# Tuning a helical minibinder against a DinB-like protein

The starting design was a three-helix minibinder of 63 residues, set against a DinB-like domain-containing protein from Bacillales.

Target sequence: MKSEKIDFYFHKLQQQREAFYHKLSINEIGAWVKPKPDKWSVGETLYHLVLMVRMFRRFSGLYIPVMTPVAHLRKNKAYQTEIHDIYKEYNQKKRKPMKAPFVIDPPAELENKRSIEEIKKMLEEETNQLISLTSHVDERIAGQIYYPDPIAHYPNLIQCIHLLAIHENHHYKLVEEYFDMGI

Starting binder: MDFIEDLKEAIRLAKEQGNYSLADALEEALEAFEDSDDEDEKKKWKKIALRLYRIFKQFLKEQ

Predicted starting complex, target first:
Amino acid sequence: MKSEKIDFYFHKLQQQREAFYHKLSINEIGAWVKPKPDKWSVGETLYHLVLMVRMFRRFSGLYIPVMTPVAHLRKNKAYQTEIHDIYKEYNQKKRKPMKAPFVIDPPAELENKRSIEEIKKMLEEETNQLISLTSHVDERIAGQIYYPDPIAHYPNLIQCIHLLAIHENHHYKLVEEYFDMGI
Amino acid sequence: MDFIEDLKEAIRLAKEQGNYSLADALEEALEAFEDSDDEDEKKKWKKIALRLYRIFKQFLKEQ
């Protein structure tokens, strides 16, 4: 990994997943149990994360090669490597649901289509492909590849990886809250 | 003609949405195209700018 910051955020993301999986095991949470009728199960939550990483990976596969030459023109400009927690901002200022364009719902009857082990493997595979896609991008170049995401305030590639970690942890905390997991 | 006009429109829309980082990147790509003396380099930057335009246009349709 050429970018130390991207590498750091992928490690953070993976550490958060391992901690979450451990908490699920300790608390014996059934993968398909819904905490309430209108809330996602663990399986549905993890599949939502698969879809989010996959969407970002697929877009980035096209976007990074196109933006890399442009980012080279800007490689000596300052860039940020952190993004604020948009879920803290959202909860403090507004109680509106998140806007639909960036919300990907898990499919109906997912329990009948996928095991929890398959979903965990899918999440790992999507993440490994994204790691591979970003592994050769120099940090100064990654800091100048800006994404057209207005909700996240137009983050660069480094900030996008940080945001992935924030987004996954947000969902882990929601699951922990809804199931009252003994922490 | 259409290429330059389409790219300028994408720059205008990016600024209107407050995406100044994208607008700046698109402007630099346009300047690199206009300033290039090498026909191969002009062709390269035109290709880059057209791909950016298609990506940006598709994103705008979703808004």

The binder's third helix laid Trp45, Ile48, Arg51, Leu52 and Ile55 along a mostly hydrophobic helical surface, running from target Phe59 to Leu73. Binder Gln17, Asn19, Ser21 and Phe59 met a target loop carrying Tyr146, Pro148 and Tyr154, while binder Glu28 formed salt bridges with target Arg74 and Lys77. All structures and outcomes here came from computation, not from experiments.

## Candidate 1: Phe59 to Trp

Binder Phe59, which rested on target Pro148 from the end of helix 3, became Trp. Predicted binding deteriorated sharply against the starting design, and the swap was dropped. No reliable placement emerged, perhaps because the larger ring did not fit the interface as it then stood.

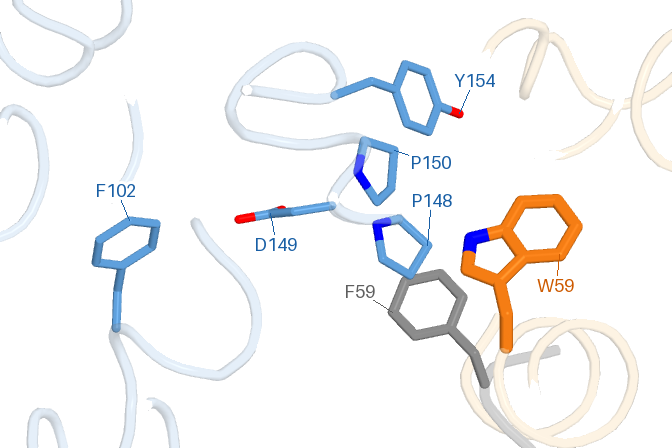
Phe59 to Trp, with the old side chain gray, the new one orange, and target residues including Pro148 and Tyr154 blue. Throughout, dashed lines are the polar contacts of just the one model drawn; some don't hold up in repeat predictions, and the text doesn't count them.

## Candidate 2: Ala25 to Tyr, Arg51 to Met

Binder Ala25 in helix 2, which grazed target Met67, Val70 and Arg74, became Tyr. Binder Arg51, lying against target Val66, became Met. With both applied, binding was expected to be greatly reduced, so the starting design stayed. The binder's position became uncertain. A tyrosine may have crowded the space around alanine, but either swap could have been responsible.

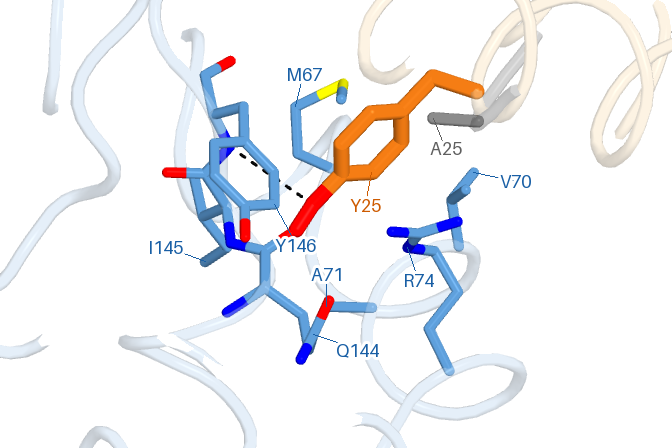
Ala25 to Tyr near target Met67, Val70 and Arg74.

## Candidate 3: Ser21 to Val, Phe59 to Trp

Binder Ser21 in helix 2, touching target Tyr146, became Val, and binder Phe59, on target Pro148, again became Trp. In the modelled complex, this variant bound more favorably than the starting design and became the current lead.

Val21 reached target Tyr146, Pro148 and Tyr154, while Trp59 stayed on Pro148. The backbone hydrogen bond to target Tyr154 passed from binder Gln17 to Gly18. Binder Leu22 and Ala25 gained packing against target Pro148 and Met67, respectively, while binder Asn19 and Glu28 lost theirs against target Tyr154 and Arg74.

Since Trp59 alone had fared badly, Val21 apparently made the difference, probably by offering the loop's rings a compact nonpolar surface in place of a hydroxyl. Whether Trp59 helped alongside it remained unresolved.

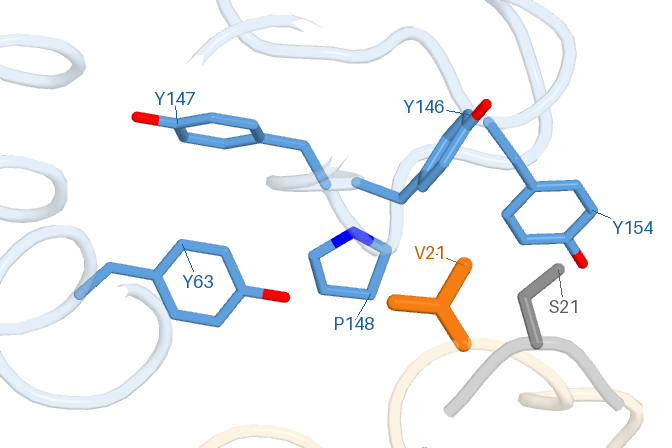
Ser21 to Val among target Tyr146, Pro148 and Tyr154, with the old binder overlaid on the new pose.

## Candidate 4: Trp45 to Ile

Binder Trp45 in helix 3, which covered target Pro69, Val70 and Leu73, became Ile. Computed binding fell far below that of the current lead. No dependable arrangement was found. Isoleucine is hydrophobic too, but probably could not span the patch as the broad indole ring had.

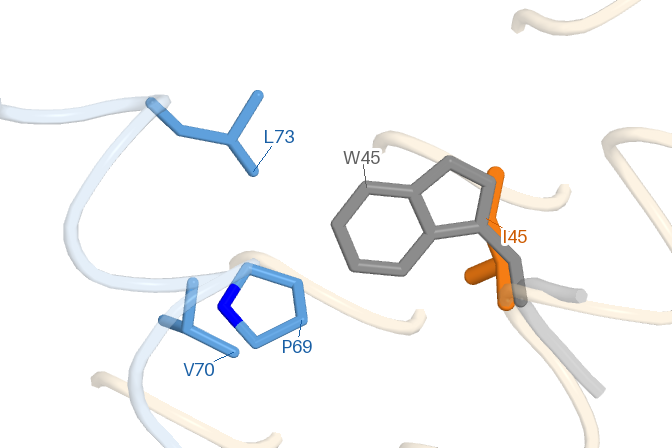
Trp45 to Ile facing target Pro69, Val70 and Leu73.

## Candidate 5: Asn19 to Arg, Asp24 to Asn

Binder loop residue Asn19, brushing target Pro148, became Arg. Asp24 in binder helix 2, just within reach of target Arg74, became Asn. With these swaps, binding was predicted to be much weaker, and the complex was left ill-defined. Both made the binder more positive, which may have been unwelcome near target Arg74, though their effects were not separated.

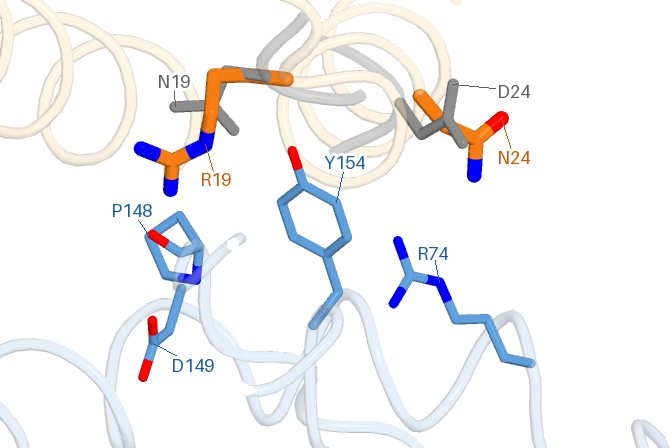
Asn19 to Arg and Asp24 to Asn near target Arg74, Pro148 and Tyr154, overlaid on the earlier design's pose.

## Candidate 6: Asn19 to Met, Arg51 to Tyr

Binder Asn19, at the fringe of target Pro148, became Met, and binder Arg51, on target Val66, became Tyr. In the model, this variant bound far less favorably than the current lead. It had no trustworthy placement, so contacts could not show which swap mattered or why.

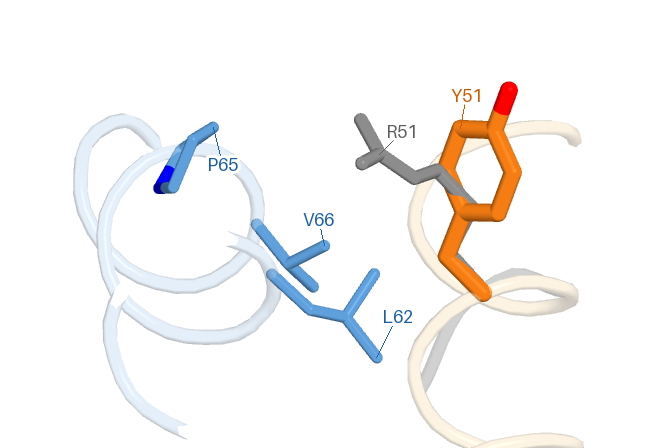
Arg51 to Tyr near target Leu62, Pro65 and Val66, superimposed on the earlier design's pose.

## Candidate 7: Trp45 to Tyr

Binder Trp45, spread over target Pro69, Val70 and Leu73, became Tyr. Predicted binding deteriorated badly, with no clear docking arrangement. An aromatic ring was apparently insufficient: tyrosine offers less nonpolar surface and brings a hydroxyl to a greasy patch.

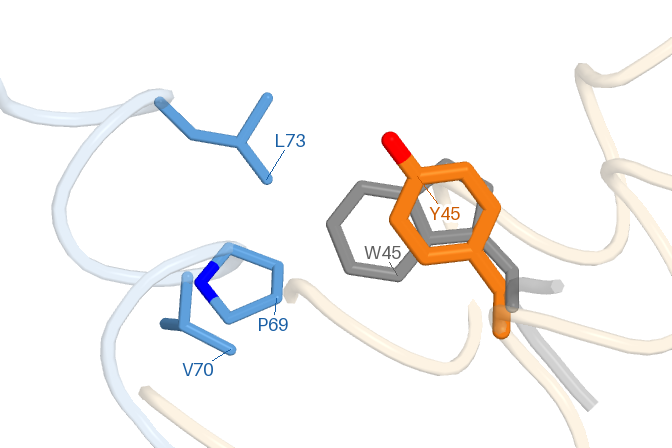
Trp45 to Tyr beside target Pro69, Val70 and Leu73.

## Candidate 8: Glu28 to Asp

Binder Glu28 in helix 2, salt-bridged to target Arg74, became Asp. With this swap, computed binding was enhanced, and the variant became the current lead, retaining Val21 and Trp59.

Asp28 made the same salt bridge, so the contacts did not explain the gain. Being one methylene shorter, aspartate may have given up less freedom when pairing with the arginine.

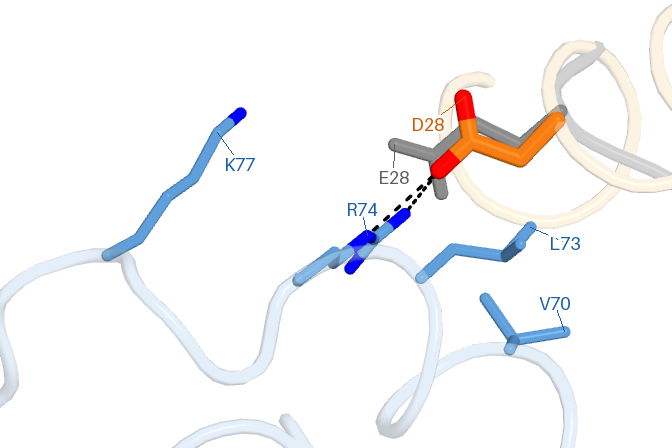
Glu28 to Asp near target Leu73, Arg74 and Lys77.

## Candidate 9: Leu52 to Ser

Binder Leu52, seated against target Val66 midway along helix 3, became Ser. The modelled variant bound much less favorably than the current lead and could not be placed with confidence. A small polar residue probably left a gap in the hydrophobic face.

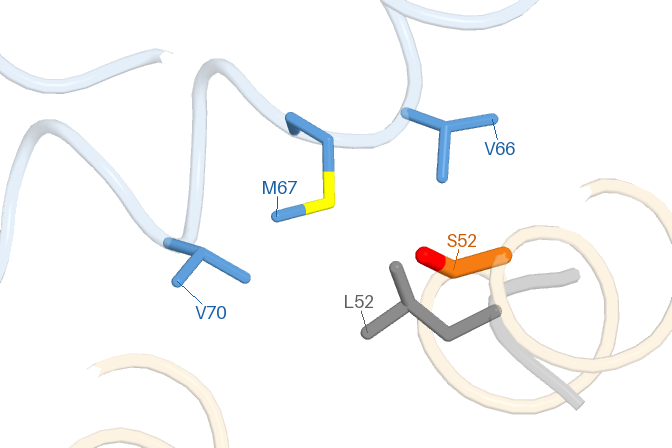
Leu52 to Ser opposite target Val66, Met67 and Val70.

## Candidate 10: Arg51 to Lys, Trp59 to Tyr

Binder Arg51, on target Val66, became Lys. Binder Trp59, which in the current lead both touched target Pro148 and hydrogen-bonded to its backbone, became Tyr. Predicted binding worsened greatly.

Both new residues kept their packing partners, but that hydrogen bond vanished. Binder Val21 lost target Tyr147 and Pro148, the bond to target Tyr154 reverted from binder Gly18 to Gln17, and binder Asn19 engaged target Tyr147 and Tyr154. Losing the indole may have shifted the grip on the loop, although Lys51 could also have contributed.

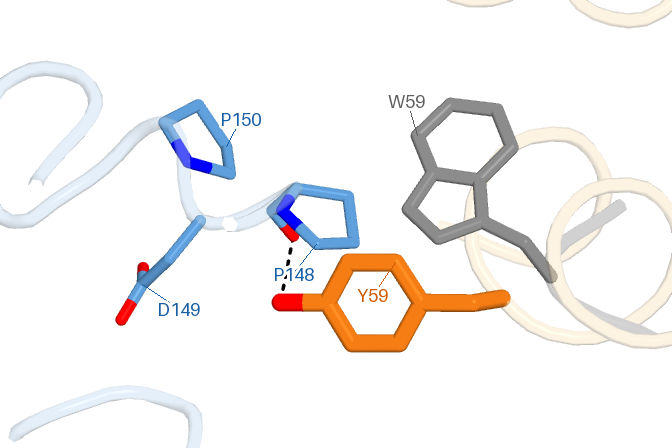
Trp59 to Tyr beside target Pro148, Asp149 and Pro150.

## Candidate 11: Arg12 to Gln

Binder Arg12 in helix 1, which had no lasting contact with the target, became Gln. With this swap, binding was expected to be maintained, and the current lead stayed. Gln12 also made no steady contact, which likely explained the tolerance.

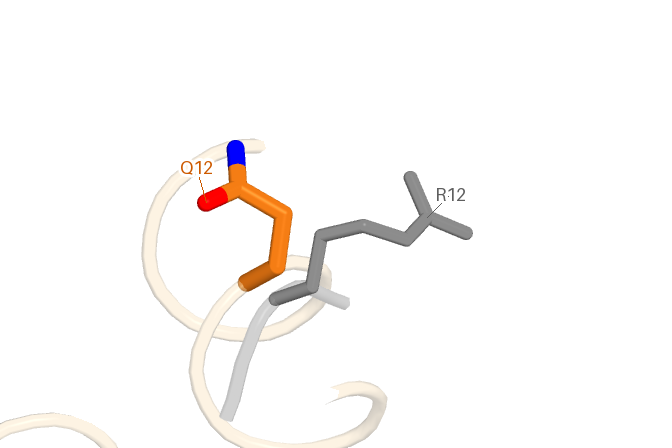
Arg12 to Gln, with no target residue close enough to draw.

## Candidate 12: Asn19 to Leu, Leu52 to Phe

Binder Asn19, skimming target Pro148, became Leu, and binder Leu52, on target Val66, became Phe. In the computed complex, this variant bound far less favorably than the current lead.

Leu19 reached target Pro148, Pro150 and Tyr154, and Phe52 met target Tyr63, Val66 and Met67. Binder helix 2 also gained contacts with target Leu73 and Arg74. However, binder Val21 lost target Tyr147, Pro148 and Tyr154. The added bulk may have displaced a snugger fit, at a cost the new contacts could not repay.

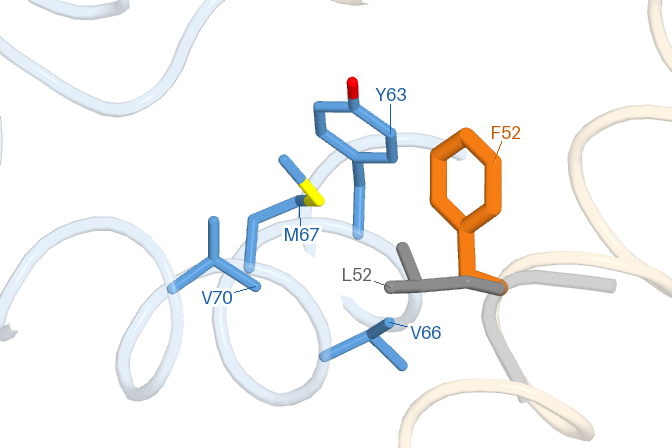
Leu52 to Phe among target Tyr63, Val66, Met67 and Val70.

## Candidate 13: Trp45 to Val

Binder Trp45, over target Pro69, Val70 and Leu73, became Val. Modelled binding deteriorated steeply, leaving no convincing placement. Like isoleucine and tyrosine, valine probably covered too little of this patch.

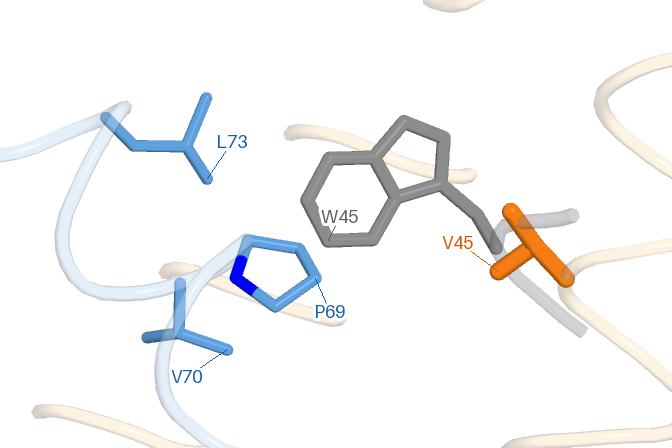
Trp45 to Val near target Pro69, Val70 and Leu73, overlaid on the earlier design's pose.

## Candidate 14: Glu41 to Lys, Gln58 to Met

In binder helix 3, Glu41 became Lys and Gln58 became Met. Neither original residue consistently touched the target. With both swaps applied, predicted binding was heavily reduced.

The replacements made no steady contacts either, yet target Pro148 lost its packing with binder Leu22 and its hydrogen bond from binder Trp59. The effect was presumably indirect, and the contacts did not reveal its origin.

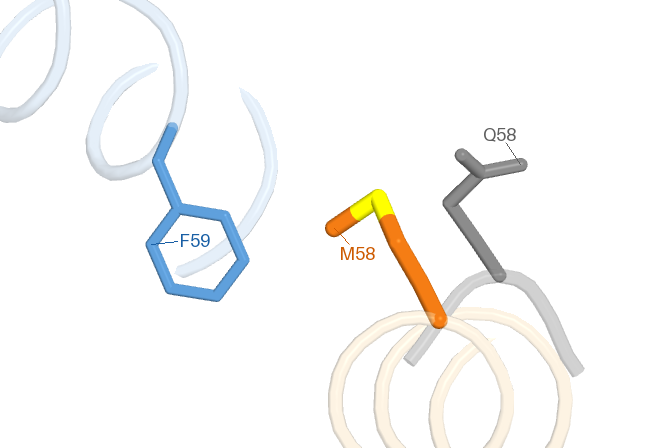
Gln58 to Met near the target's Phe59.

## Candidate 15: Leu22 to Ala

Binder Leu22 in helix 2, leaning on target Pro148, became Ala. In the model, the variant bound about as favorably as the current lead and was not carried forward. Ala22 lost that contact, but binder Asn19, Leu52 and Phe56 picked up target Tyr154, Met67 and Tyr63, respectively, which may have compensated.

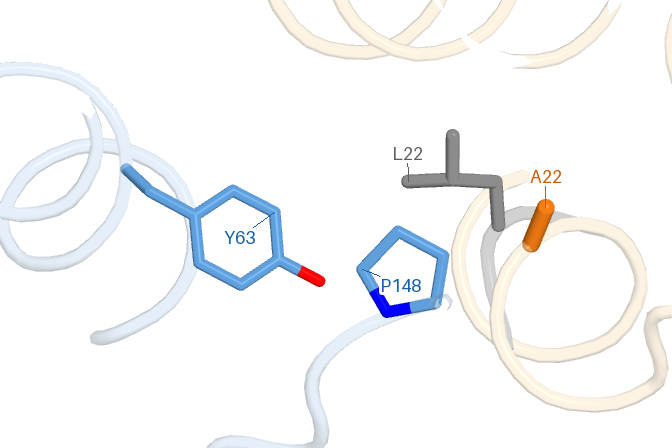
Leu22 to Ala near target Tyr63 and Pro148.

## Candidate 16: Val21 to Tyr

Binder Val21, nestled among target Tyr146, Tyr147, Pro148 and Tyr154, became Tyr. Computed binding deteriorated severely, and no well-defined complex emerged. A site that accommodated serine and valine was probably too tight for a phenol ring.

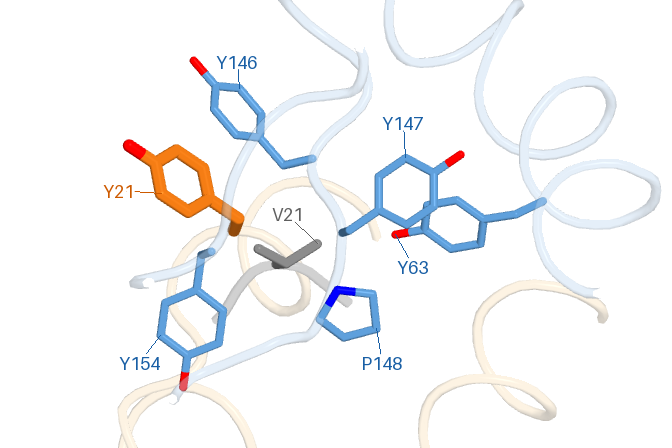
Val21 to Tyr among target Tyr146, Tyr147, Pro148 and Tyr154.

## What this target wants from a binder

The best design was candidate 8, carrying Ser21 to Val, Glu28 to Asp and Phe59 to Trp. Its predicted binding was far better than the starting design's, with a confidently modelled interface.

Final binder: MDFIEDLKEAIRLAKEQGNYVLADALEDALEAFEDSDDEDEKKKWKKIALRLYRIFKQWLKEQ

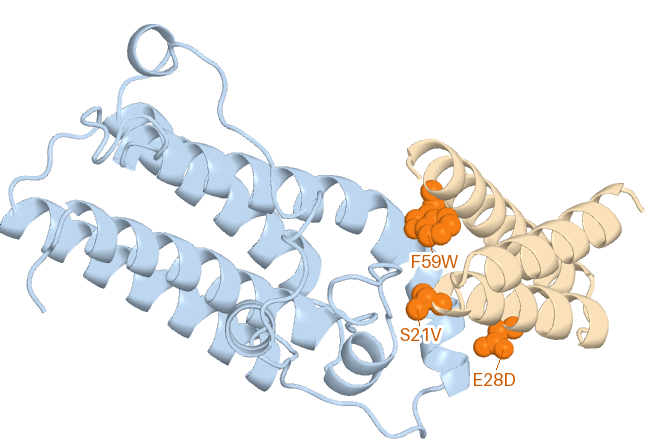
The final complex, with the target pale blue, the binder pale orange and the changed side chains as orange spheres.

Along the target's helical surface, the predictions favored a broad hydrophobic face. Binder Trp45 outperformed every replacement tried, and Leu52 did far better than serine. Binder Ile48, Arg51 and Ile55 completed that face, though none was tested alone.

At the target loop, they favored a compact nonpolar Val at binder position 21, together with Trp59 hydrogen-bonding to the backbone of target Pro148. Opposite target Arg74, they preferred the short acidic Asp at binder position 28.

Binder positions 12 and 22 tolerated the swaps tried. The predictions argued against shrinking Trp45, putting a small polar residue at 52 or a bulky ring at 21, and gaining contacts elsewhere at the expense of Val21's fit against the loop.